# Recognition of adenine phosphoribosyltransferase by a minibinder

The target is adenine phosphoribosyltransferase from *Bacteroides fragilis*.

Target sequence: MIMSKEKLIKSIREVPDFPIPGILFYDVTTLFKDSERLQELSDIMYEMYKDKGITKVVGIESRGFIMGPILATRLGAGFIPIRKPGKLPAETMEESYDKEYGKDTVQIHKDALNENDVVLLHDDLLATGGTMKAACNLVKKLHPKKVYVNFIIELKELNGKQVFENDQDVDIQSVLSL

Starting binder: MFKIVGWGMDTDSDNQAFAHNTLVLARIKYPNDPEVLALVRKYMQKFKEAVKGPFTFEKATELIRNFLKELEEILASQ

Folding the sequences together gives this model.
Amino acid sequence: MIMSKEKLIKSIREVPDFPIPGILFYDVTTLFKDSERLQELSDIMYEMYKDKGITKVVGIESRGFIMGPILATRLGAGFIPIRKPGKLPAETMEESYDKEYGKDTVQIHKDALNENDVVLLHDDLLATGGTMKAACNLVKKLHPKKVYVNFIIELKELNGKQVFENDQDVDIQSVLSL
Amino acid sequence: MFKIVGWGMDTDSDNQAFAHNTLVLARIKYPNDPEVLALVRKYMQKFKEAVKGPFTFEKATELIRNFLKELEEILASQ
């Protein structure tokens, strides 16, 4: 597992000075295009949750739609999207998180899950955490038994986990840290 | 360098995240430097005004390029 995570990190293309000087851009497309690395990522995520009784994997638009359905099929769970306002076609619920410069607003179908579900909420990246905080609050409005939160990558320096400091009932994990 | 993770710079949301994350990282990296904190506040206000409309790749890169130039000048003078 540790050697697999090292291979995953090494597979991420580092692009210095993109989009401008002073930025180091971590390009994750090189991980996903590599069949061995994609399989390893899928295996790690499956091993993290295989014994948790997950019944629904909820992915956040749009990058949570990449690994979310893959993980759902491996776990024997259904897949549910969370999307930006106005995208879902049936009755929705919504939630917002206030940021310094606006709000992260997300929607889920009103019938997406219920009190019998164990939820794995997934996105690719934990940066400042606001969008996932909104998604977590949204999912809780449907009263699942348990919520797990998973990210592929965490940017540790941004300390995004702190937005969940009052969510002691939520298990939060990241596969990789940068 | 300031770390950004993604698939490219594609949408207004990508551009907003790039700009905001960079300003937040600078605030975290220099938490006791009043000149840097003042610069972050200046550019956070510019950012807040800019995102009231379309926030293109060009607007985001110009804003953060100018921020990083001024940041470098402050740090070089210390």

Every structure and binding outcome here is computed rather than measured.

## Helix 1 and the loop before it

The predicted interaction between the target and the K29→R variant benefits, compared with the starting binder. K29, on binder helix 1, has no lasting partner, whereas arginine lies against target E157 and forms a salt bridge with it. Its broad guanidinium group probably meets the carboxylate more easily. This candidate becomes the incumbent, the best design so far and the basis for further edits.

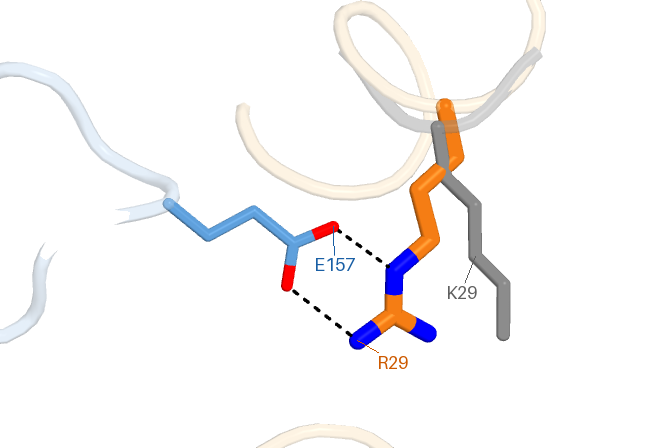
K29→R beside target E157, with the old side chain gray, the new one orange and the target blue. Each close-up shows one of several predicted models, with close polar atoms joined by dashes; some don't hold up in repeat predictions, and the text doesn't count them.

The F18→I variant is predicted to be a worse binder than the incumbent. Binder F18, also on helix 1, rests on target P19, I20 and I23. Isoleucine keeps none of these contacts, suggesting that a hydrophobic side chain also needs the ring's reach here. Phenylalanine stays.

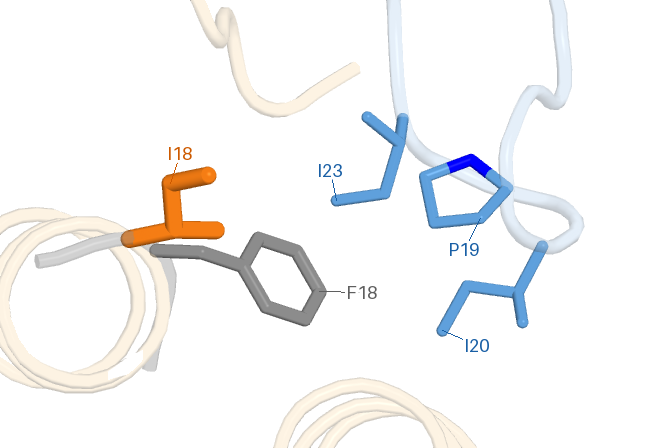
F18→I with target P19, I20 and I23.

The binder is altered by M9→F/I64→M, and its modelled grip tightens. In the binder loop, M9 touches only target F25, while F9 also reaches target F18 and P19. On helix 3, M64 keeps little of isoleucine's contact with target I20, but binder L68 gains one. A ring nestling among other rings is a plausible source of the gain, although the paired edits prevent assigning credit. Both enter the incumbent.

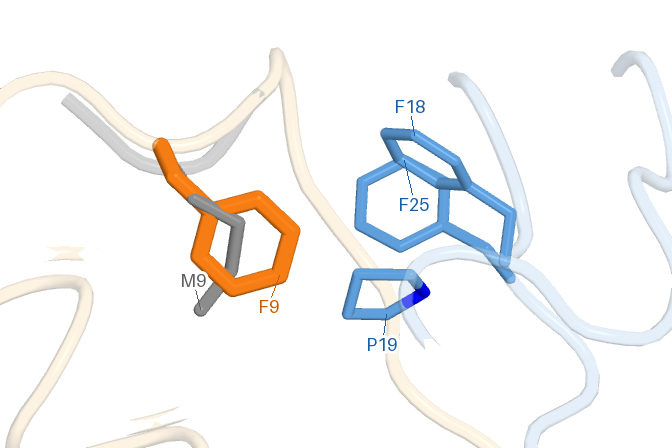
M9→F with target F18, P19 and F25.

The F9→Y mutant looks like a step backward in predicted binding. Tyrosine still meets target F18, P19 and F25, so the contacts do not explain the loss. Its hydroxyl may be costly to bury in these nonpolar surroundings. F9 is retained.

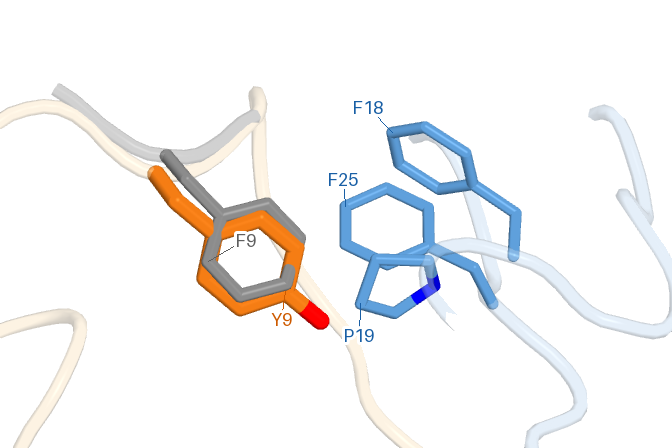
F9→Y with target F18, P19 and F25.

## The strand and the helical faces

The computed interaction between the target and the F2→Y/M64→I variant is essentially unaffected. Binder position 2, on the strand, hydrogen bonds to target G22 and L24 through its backbone with either ring. I64 regains target I20, while binder W7 loses target V28 and F32, and binder D14 loses its salt bridge to target R63. That position 64 can revert hints that F9 supplies the earlier gain, though Y2 complicates the comparison. Neither edit is kept.

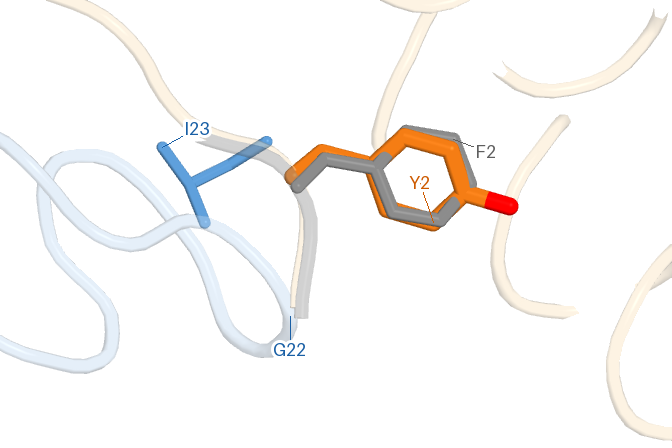
F2→Y with target G22 and I23.

The H20→Y variant is expected to bind neither better nor worse than the incumbent. On helix 1, both side chains hydrogen bond to target E100 and lie against E100 and Y101. Tyrosine adds target T128, but the same W7 and D14 contacts lapse as in the previous candidate. H20 stays.

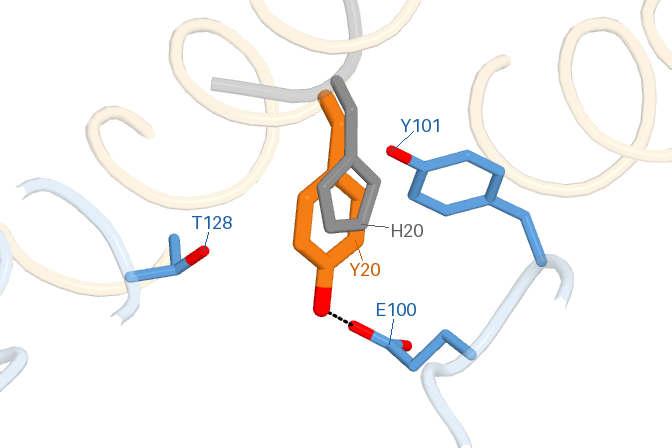
H20→Y with target E100, Y101 and T128.

Altering the binder by F57→Y leaves its predicted grip much as it was. Either ring on helix 3 covers target P19, and the hydroxyl finds no new partner. The incumbent keeps F57.

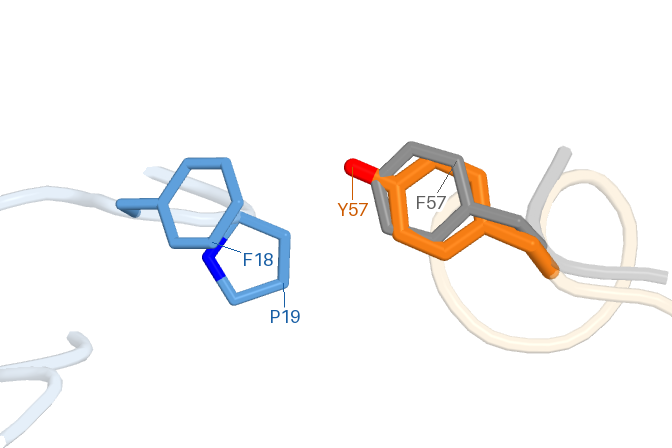
F57→Y with target F18 and P19.

The L25→A mutant looks like an improvement in modelled binding. Leucine on helix 1 presses against target E157 and L158, which alanine only grazes. Elsewhere, binder K3 gains target L155, binder W7 loses target V28 and F32, and binder D14 parts from target R63. These contacts offer no clear explanation, though a smaller side chain may relieve crowding and let the helix settle. A25 joins the incumbent.

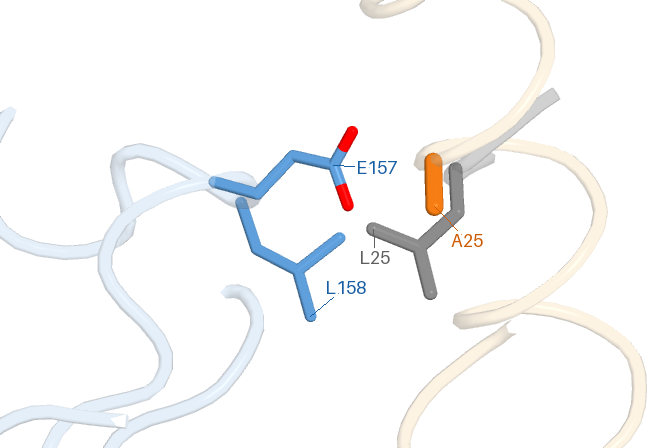
L25→A with target E157 and L158.

## The end of the strand and the adjoining surfaces

The predicted interaction between the target and the G6→P/F47→L variant suffers greatly. G6 ends the binder strand with backbone hydrogen bonds to target Y26 and V28. Proline loses both and leans on target F25 instead, and among other shifts binder F9 loses target F18. On helix 2, L47 preserves phenylalanine's contact with target Y101. Proline is the likelier cause, since it lacks an amide hydrogen and restricts the backbone. Both edits are dropped.

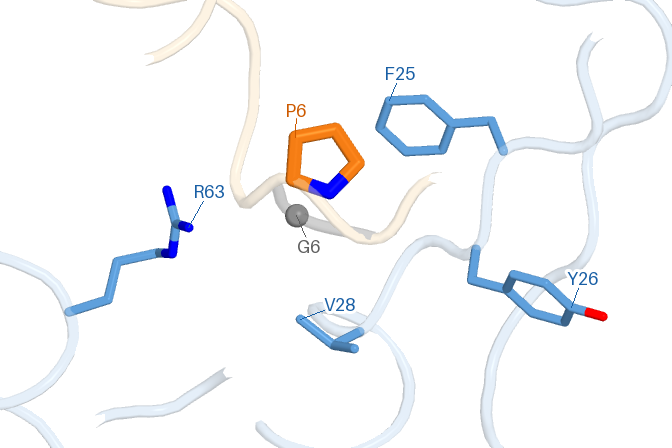
G6→P with target F25, Y26, V28 and R63.

The W7→Y variant looks, by prediction, like neither a better nor a worse binder than the incumbent. In the binder loop, W7 contacts target T29, R63 and I66. Tyrosine keeps these, adds target V28 and F32, and hydrogen bonds to target D124. Either aromatic group apparently serves, and the added contacts bring no clear advantage. W7 remains.

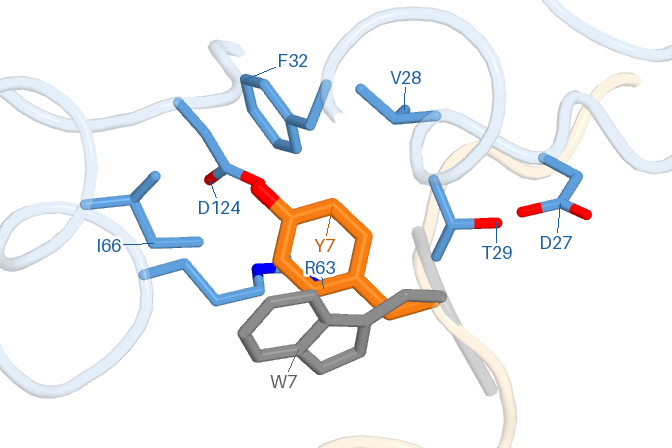
W7→Y with target V28, T29, F32, R63, I66 and D124.

The binder is altered by N21→S, and its computed grip holds about steady. Asparagine on helix 1 sits against target L158, which the shorter serine scarcely reaches. That contact seems to contribute little. The edit is not carried forward.

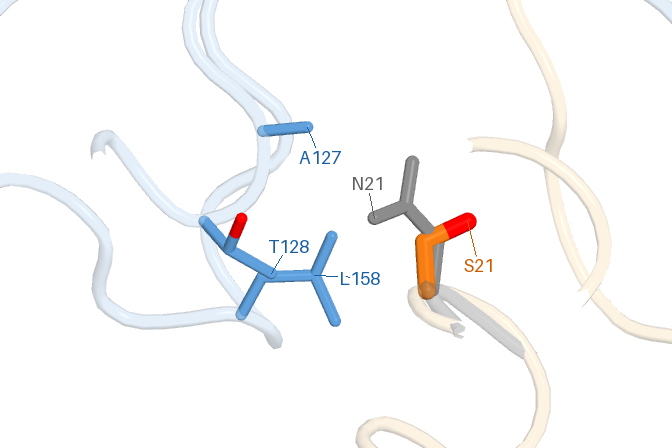
N21→S with target A127, T128 and L158.

The W7→A/L68→E mutant looks like a setback for predicted affinity. Alanine only brushes target T29 and R63 and loses I66. On helix 3, L68 contacts target I20, G22 and I23, whereas glutamate retains G22 alone. Removing an aromatic group and placing a charge beside nonpolar residues could each be costly, and this candidate cannot separate them. The incumbent stands.

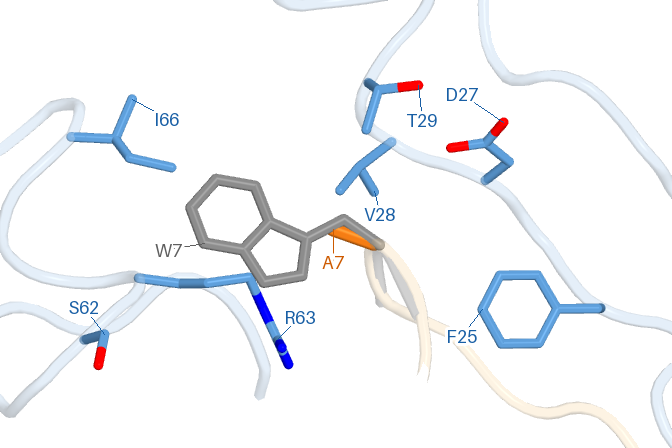
W7→A with target F25, D27, V28, T29, R63 and I66.

## Helices 2 and 3

The modelled interaction between the target and the F57→Y variant is again essentially unaffected, now with A25 in the binder. Both rings rest on target P19, so this position appears to tolerate a hydroxyl that position 9 does not. F57 is retained.

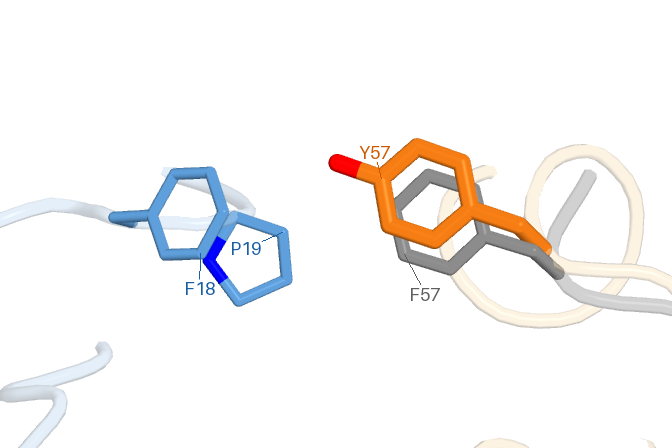
F57→Y beside target F18 and P19.

The F47→L variant is predicted to bind about as well as the incumbent. Leucine maintains the helix 2 contact with target Y101. Other contacts shift both ways: binder H20 and V24 gain target T128, for example, while binder K48 loses target E100. Since L47 alone is tolerated, the large loss with G6→P/F47→L points to the proline. F47 stays.

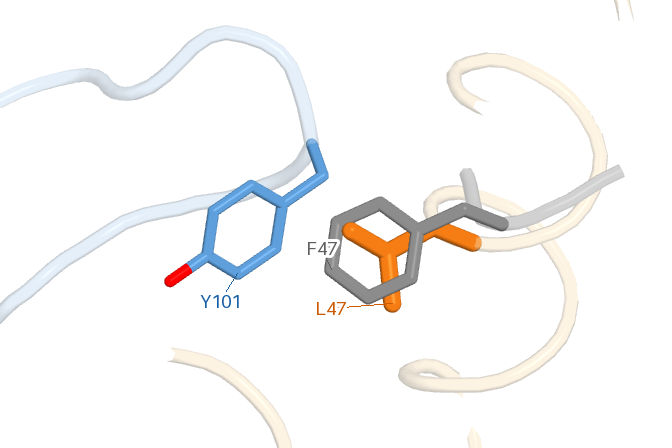
F47→L with target Y101.

Altering the binder by F2→V/L68→N loosens its predicted grip. V2 preserves the strand's backbone bonds to target G22 and L24 and adds contact with target I23. N68 trades leucine's contacts with target I20, G22 and I23 for a hydrogen bond to the backbone of target P21. Lost nonpolar contact at position 68 would also fit the glutamate candidate, but neither isolates it. Both edits are set aside.

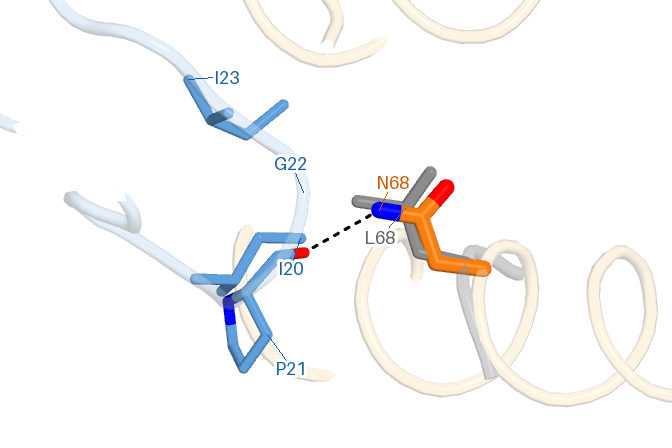
L68→N with target I20, P21, G22 and I23.

## The whole interface

The best design in the series carries M9→F/L25→A/K29→R/I64→M. It is predicted to bind far better than the starting binder, and its interface is modelled with confidence.

Final binder: MFKIVGWGFDTDSDNQAFAHNTLVAARIRYPNDPEVLALVRKYMQKFKEAVKGPFTFEKATELMRNFLKELEEILASQ

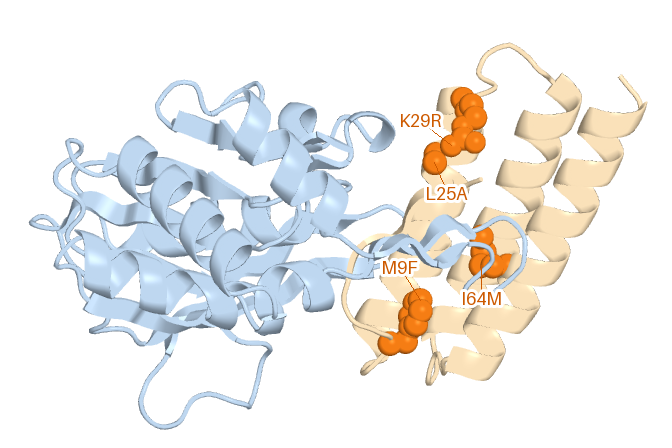
The whole complex, with the target pale blue, the binder pale orange and side chains that differ from the start as orange spheres.

The predictions favor a binder strand whose positions 2, 4 and 6 pair with the target backbone at G22, L24, Y26 and V28, with glycine kept at 6. Against the target's nonpolar stretch from F18 to F25, they favor phenylalanine at binder position 18 and, on evidence partly or wholly from paired edits, phenylalanine at 9 and leucine at 68. Facing target E157 and L158, they favor a small alanine at binder position 25 and a salt-bridging arginine at 29.

Other binder positions allow a choice: tryptophan or tyrosine at 7, histidine or tyrosine at 20, asparagine or serine at 21, phenylalanine or leucine at 47, and phenylalanine or tyrosine at 57. The predictions weigh most heavily against proline at 6, and also against tyrosine at 9 and isoleucine at 18. With less certainty, they discourage stripping the ring from position 7 or making position 68 polar.